Redesigning a nanobody against a Stress responsive A/B Barrel Domain

The target is a Stress responsive A/B Barrel Domain from Pseudomonadota.

Target sequence: MIRHIVMWQVRGDTAQEKRISGERVKEAFEGLRGRIPGMRHLEIGIDTSTVDYACDVVLVSDFESREALEAYANHPEHLRVRQQLGDVRTARYQVDYEVSQPITSSLVSSVSPAAEASDANA

Starting nanobody, numbered sequentially along the chain: EVQLVESGGGLVQAGGSLRLSCAASGFTSSDPFDYWYRQAPGKQRVVVASILINGFTYYSNSVKGRFTISRDNAKNTVYLQMNSLKPEDTAVYYCAREEEKGPRISFHWGQGTQVTVSS

All structures and effects on binding described here are computed predictions, not measurements.

Design 1 makes the replacement F33Q in the binder's CDR1, where the phenylalanine rests against target R82. Which tag fits this variant: better, worse or tie?

Prediction: Tie. Q33 forms a hydrogen bond with target R82, and this polar contact may roughly repay the loss of the ring's packing. The starting nanobody remains the parent sequence, the best so far and the one on which the next design is built.

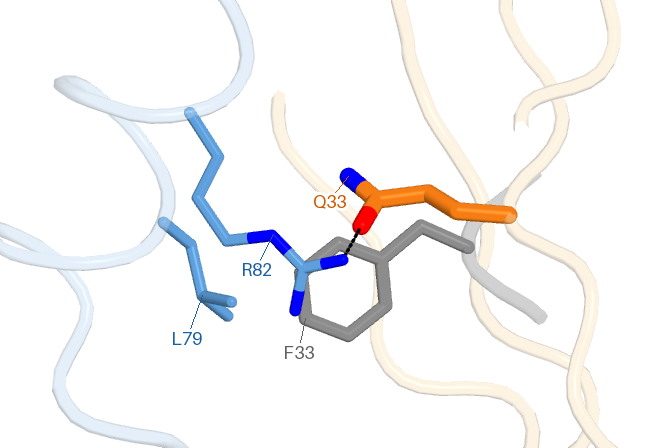
F33Q near target L79 and R82, with the old side chain in gray, the new one in orange and target residues in blue. These views use one predicted model apiece and draw its polar contacts as dashes; a bond that most other predictions lack is treated as absent in the text.

Design 2 carries N54L in CDR2, where the asparagine only grazes target N74. Does it sort as a stronger binder, a weaker binder or no change?

Prediction: No change. L54 finds no steady partner on the target. The position probably lies too near the rim of the interface for a nonpolar side chain to bury much surface, and the parent sequence keeps N54.

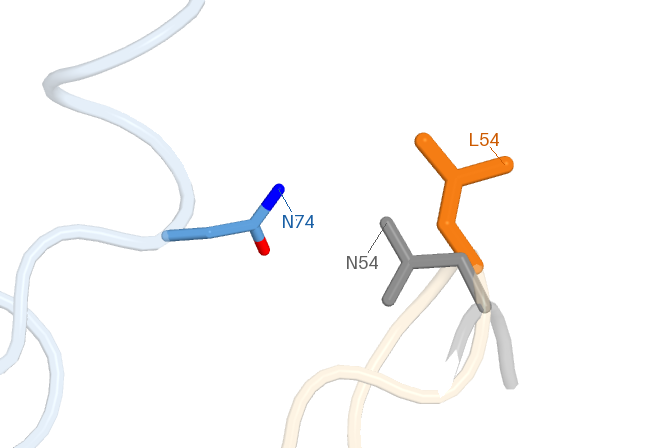
N54L beside target N74.

Design 3 reverses a charge in CDR3 with E100K. The glutamate forms a salt bridge with target R92. Should we expect the replacement to leave binding intact, or change it?

Prediction: Leave it about intact. K100 puts a positive charge close to target R82 and R92, which should be unfavorable, so the contacts do not explain the tie. Exposure to water may soften both the old attraction and the new repulsion. The parent sequence keeps E100.

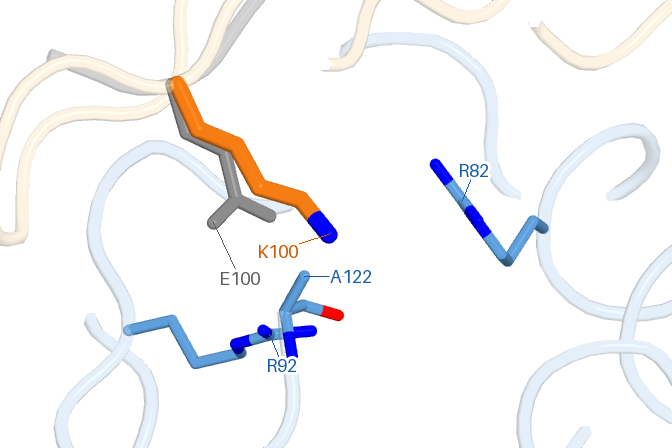
E100K with target R82, R92 and A122.

Design 4 is F33L/F56M. In the binder, F33 lies against target R82, while F56 in CDR2 covers target N74, P76 and L79. Briefly, what does the pair do to binding?

Prediction: Improves it. L33 still meets target R82, and M56 touches target P76 and L79. Flexible nonpolar chains may fit this helical surface more comfortably than rigid rings, though neither replacement can be credited alone. Both enter the parent sequence.

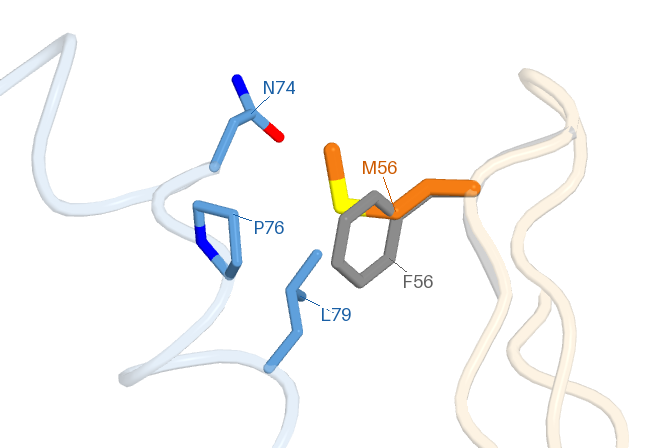
F56M with target N74, P76 and L79, the old binder laid onto the new pose.

Design 5 introduces Y58E in CDR2, where the tyrosine leans on target R80 and Q83. Is this variant better, worse or a tie?

Prediction: Better. E58 forms a salt bridge with target R80, lies against target L79 and Q83, and hydrogen bonds to that glutamine through its own backbone. The gain plausibly comes from offering the arginine an opposite charge while preserving close contact. Y58E is carried forward.

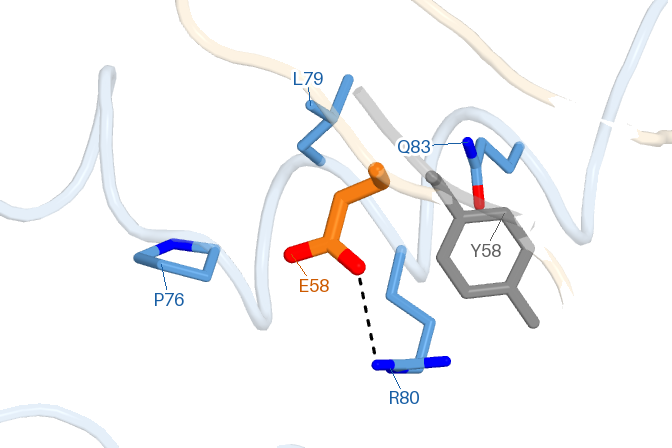
Y58E among target P76, L79, R80 and Q83.

Design 6 is Y35W/T57I. Binder Y35 in CDR1 contacts target Q83, and T57 in CDR2 just brushes target L79. Which bin does the pair belong in: stronger binder, weaker binder or no change?

Prediction: Weaker binder. W35 touches target R82 as well as Q83, while I57 stays at the fringe of target L79. Extra bulk at either position may disturb the fit, but the contacts do not reveal the cause. Neither replacement is kept.

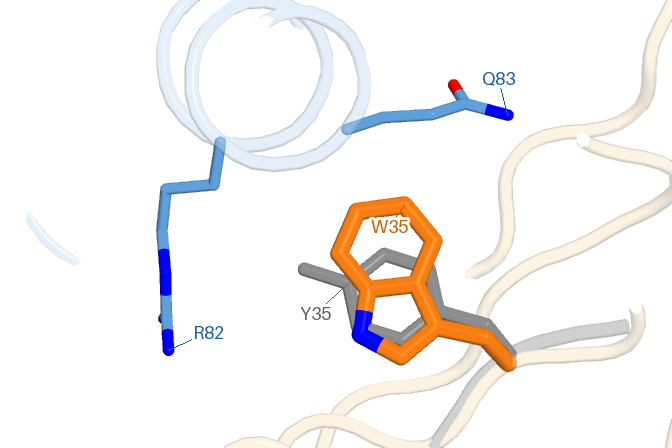
Y35W next to target R82 and Q83.

Design 7 makes M56S. In the current parent sequence, the methionine stretches across target N74, H75, P76 and L79. Will a serine there leave binding intact, or change it?

Prediction: Change it, for the worse. S56 makes no lasting contact with the target. Serine is probably too short and polar to cover the target's proline and leucine, as both methionine and phenylalanine can. M56 stays.

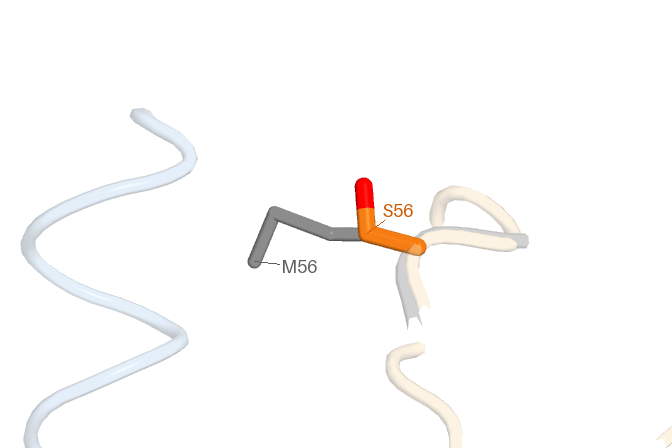
M56S, with the old binder laid onto the new pose and no target residue close enough to be drawn.

Design 8 carries L33Q. The binder's leucine now nestles against target L79 and R82. In short, how does the replacement affect binding?

Prediction: Impairs it. Q33 touches target R82 but loses target L79. Elsewhere, binder Y37 gains a hydrogen bond to the backbone of target Q83, and binder E98 gains a salt bridge with target R89, yet these do not compensate. Glutamine ties with phenylalanine in design 1 but trails leucine here, perhaps because only leucine makes steady nonpolar contact with target L79. L33 is retained.

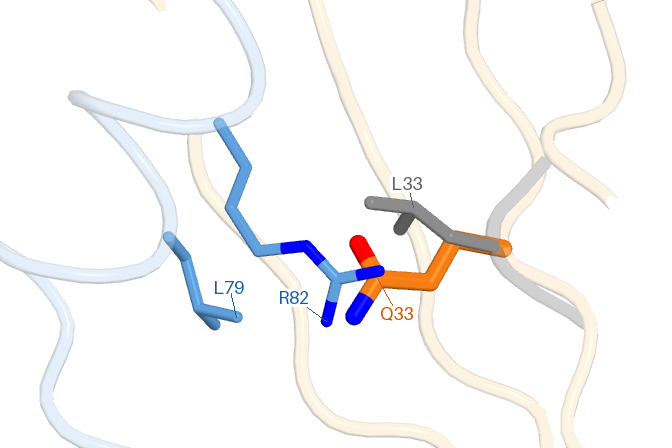
L33Q with target L79 and R82.

Design 9 places I105K in CDR3. The isoleucine lies along target R89, T90 and A91, and its backbone hydrogen bonds to that of target T90. Would you tag the variant better, worse or tie?

Prediction: Worse, by a large margin. No reliable bound arrangement emerges, so the lysine's contacts cannot be described. A likely reason is that it brings a positive charge into a spot suited to a nonpolar side chain and flanked by target arginines. The parent sequence is unchanged.

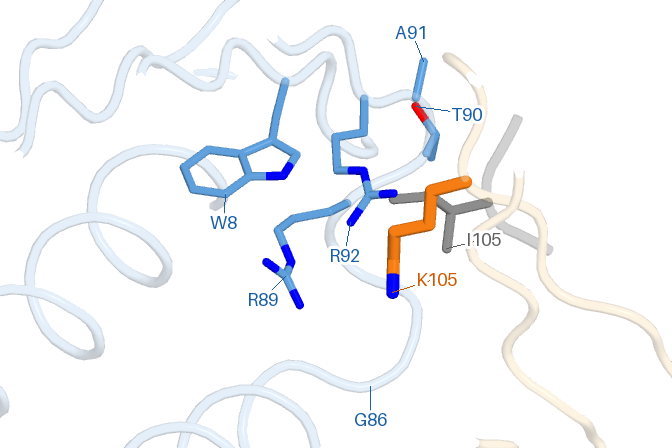
I105K with target W8, G86, R89, T90, A91 and R92.

Design 10 makes T57A, replacing a CDR2 threonine that hardly reaches target L79. Where does it fall: stronger binder, weaker binder or no change?

Prediction: Stronger binder. A57 has equally little contact with target L79, so direct contacts do not explain the gain. However, the backbone of binder S50 gains a hydrogen bond to target Q83, which suggests that the smaller side chain lets CDR2 settle differently. T57A joins the parent sequence.

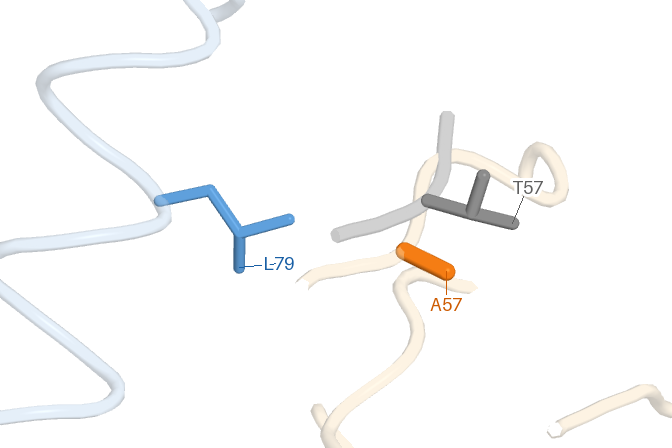
T57A near target L79.

Design 11 introduces E98S in CDR3, where the glutamate forms a salt bridge with target R82. Should binding stay intact, or change?

Prediction: Change, for the worse. S98 has no stable target contact, and the backbone hydrogen bond from binder S50 to target Q83 also disappears. Serine seems to lack both the reach and the charge to hold the arginine. E98 stays.

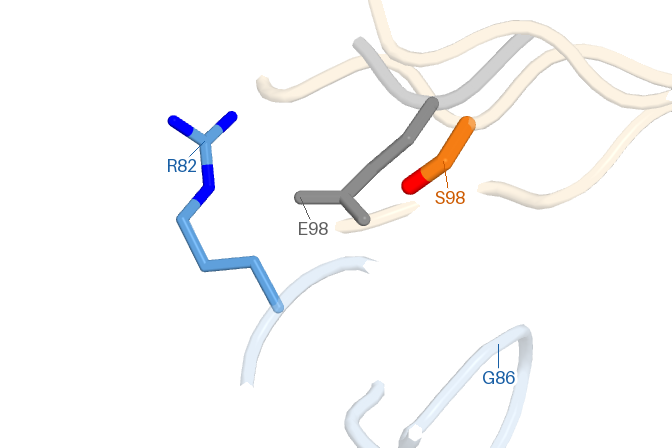
E98S with target R82 and G86.

Design 12 is M56W/F107Y. Binder M56 spans target N74, H75, P76 and L79, while F107 in CDR3 sits over the target loop at G86 and D87. Briefly, what happens to binding?

Prediction: The pair impairs it severely. W56 touches only target N74 and L79. Y107 keeps the loop contacts and adds hydrogen bonds to the backbone of target G86 and R89. Meanwhile, binder L33 loses target L79, and binder S50 loses its hydrogen bonds to target Q83. The larger side chains may shift the binder on the helix, but their effects cannot be separated. Both are dropped.

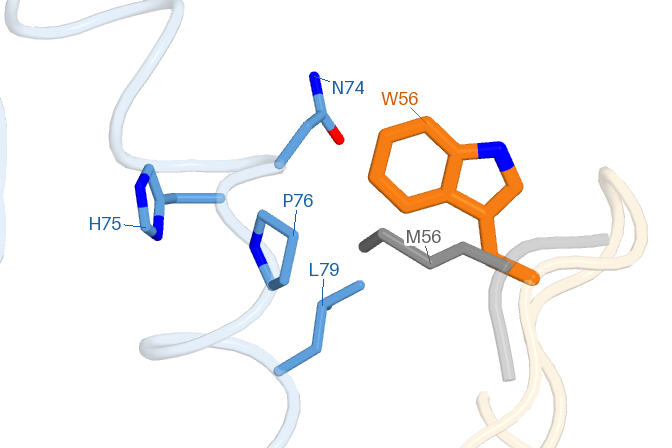
M56W with target N74, H75, P76 and L79.

Design 13 carries P103D in CDR3. The proline rests on target Y93 and shares a backbone-to-backbone hydrogen bond with target R92. Which label applies: better, worse or tie?

Prediction: Worse. D103 preserves these contacts and adds a hydrogen bond to target Y93. Farther away, target Q83 loses its hydrogen bonds with binder S50 and its packing with binder E58. Proline's rigidity may hold CDR3 in a shape that helps seat the whole binder. The parent sequence keeps P103.

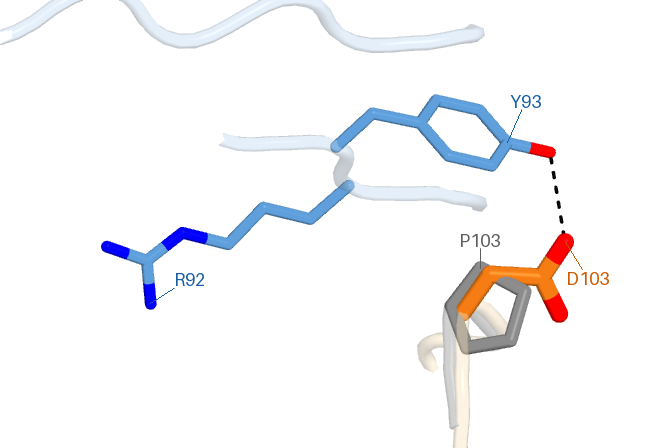
P103D beside target R92 and Y93.

Design 14 makes P103Q, replacing the same proline at target R92 and Y93 with a neutral polar residue. Is the result a stronger binder, a weaker binder or no change?

Prediction: Weaker binder. Q103 retains the backbone bond with target R92 and the contact with target Y93, but binder S50 again loses its backbone bond to target Q83. Since charged and neutral replacements both fall short, loss of the proline ring is the likelier common cause. P103 remains.

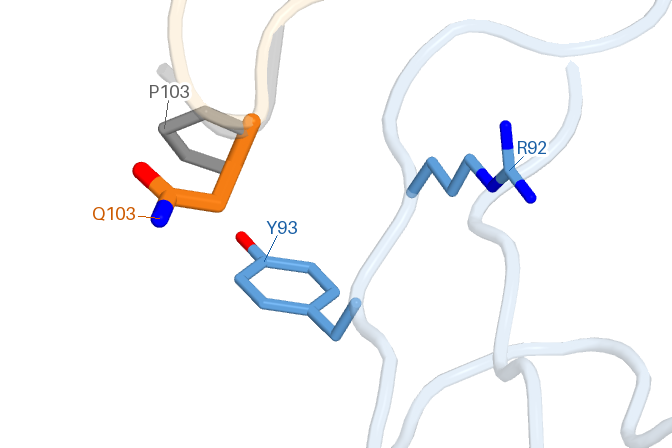
P103Q beside target R92 and Y93.

Design 15 is Y35R/F107P. Binder Y35 now hydrogen bonds to the backbone of target R82, and binder F107 covers target G86 and D87. Should we expect the pair to leave binding intact, or change it?

Prediction: Change it, much for the worse. The modelled complex is too uncertain to assign new contacts. R35 could be repelled by target R82, and P107 removes an aromatic surface while constraining the backbone. Either or both may be responsible, and neither is kept.

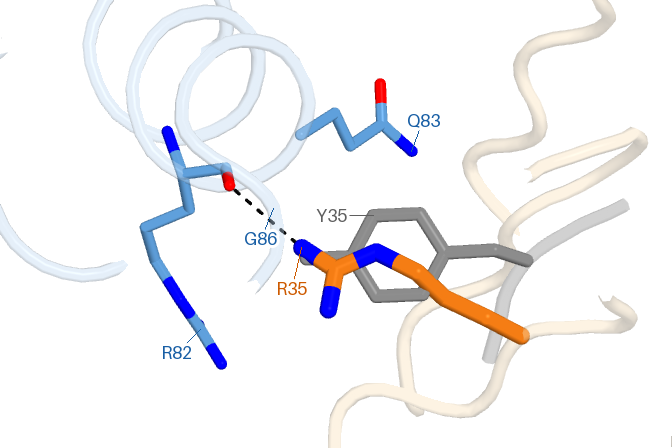
Y35R with target R82, Q83 and G86.

Design 16 is R104S/I105Y, both in CDR3. Binder R104 skims target T90 and A91, while I105 runs along target R89 through R92 and bonds backbone to backbone with target T90. In brief, what is the effect on binding?

Prediction: Impairs it greatly. S104 only brushes target T90. Y105 keeps the isoleucine's contacts, reaches target W8, and hydrogen bonds to target W8 and R89. Binder S50, however, loses its backbone bond and packing with target Q83. Accommodating the ring may tilt the binder away from the helix, though R104S could also contribute. Neither is carried forward.

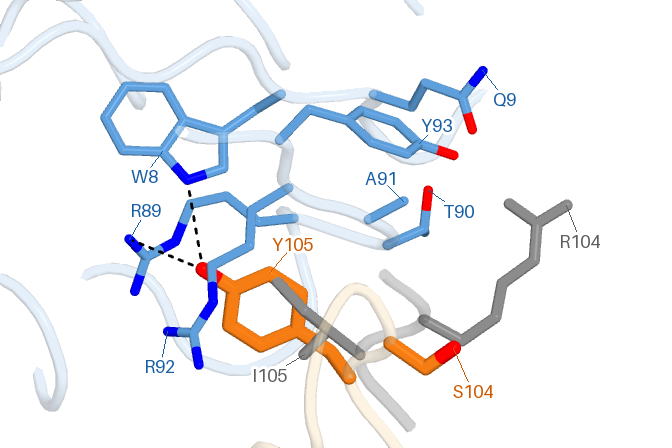
R104S/I105Y with target W8, Q9, R89, T90, A91, R92 and Y93.

The best overall is design 10, which carries F33L/F56M/T57A/Y58E. It is predicted to bind far better than the starting nanobody, and its interface is modelled with confidence.

Final sequence: EVQLVESGGGLVQAGGSLRLSCAASGFTSSDPLDYWYRQAPGKQRVVVASILINGMAEYSNSVKGRFTISRDNAKNTVYLQMNSLKPEDTAVYYCAREEEKGPRISFHWGQGTQVTVSS

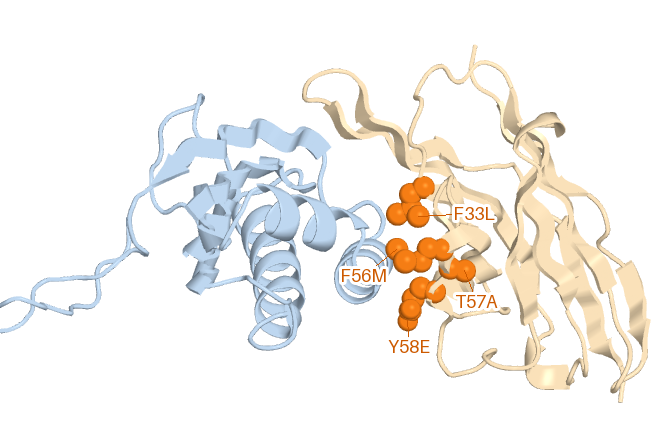
The whole final complex, with the target in pale blue, the binder in pale orange and side chains that differ from the start as orange spheres.

Along the target's largely helical stretch from N74 to Q83, the predictions favor medium-sized nonpolar side chains, with binder L33 and M56 joining L52 around target L79. They also favor glutamates at binder positions 58 and 98, facing target R80 and R82 respectively, and a small alanine at 57. Binder Y35 bonds to the backbone of target R82, while binder V47 and S50 hold target Q83.

Along the target's loop and strand from G86 to Y93, the predictions favor the original CDR3, with rigid P103 and nonpolar I105 bonding to the strand's backbone. Binder F107 covers the loop, although no design replaces it alone. Binder positions 54 and 100 tolerate the replacements tried.

The predictions argue against polar replacements for binder L33, M56 and P103, serine at 98 and a positive charge at 105. They also disfavor Y35R/F107P and the paired replacements that put larger aromatic side chains into the interface. An added hydrogen bond is no guarantee of better predicted binding, particularly when contacts around target Q83 are lost in exchange.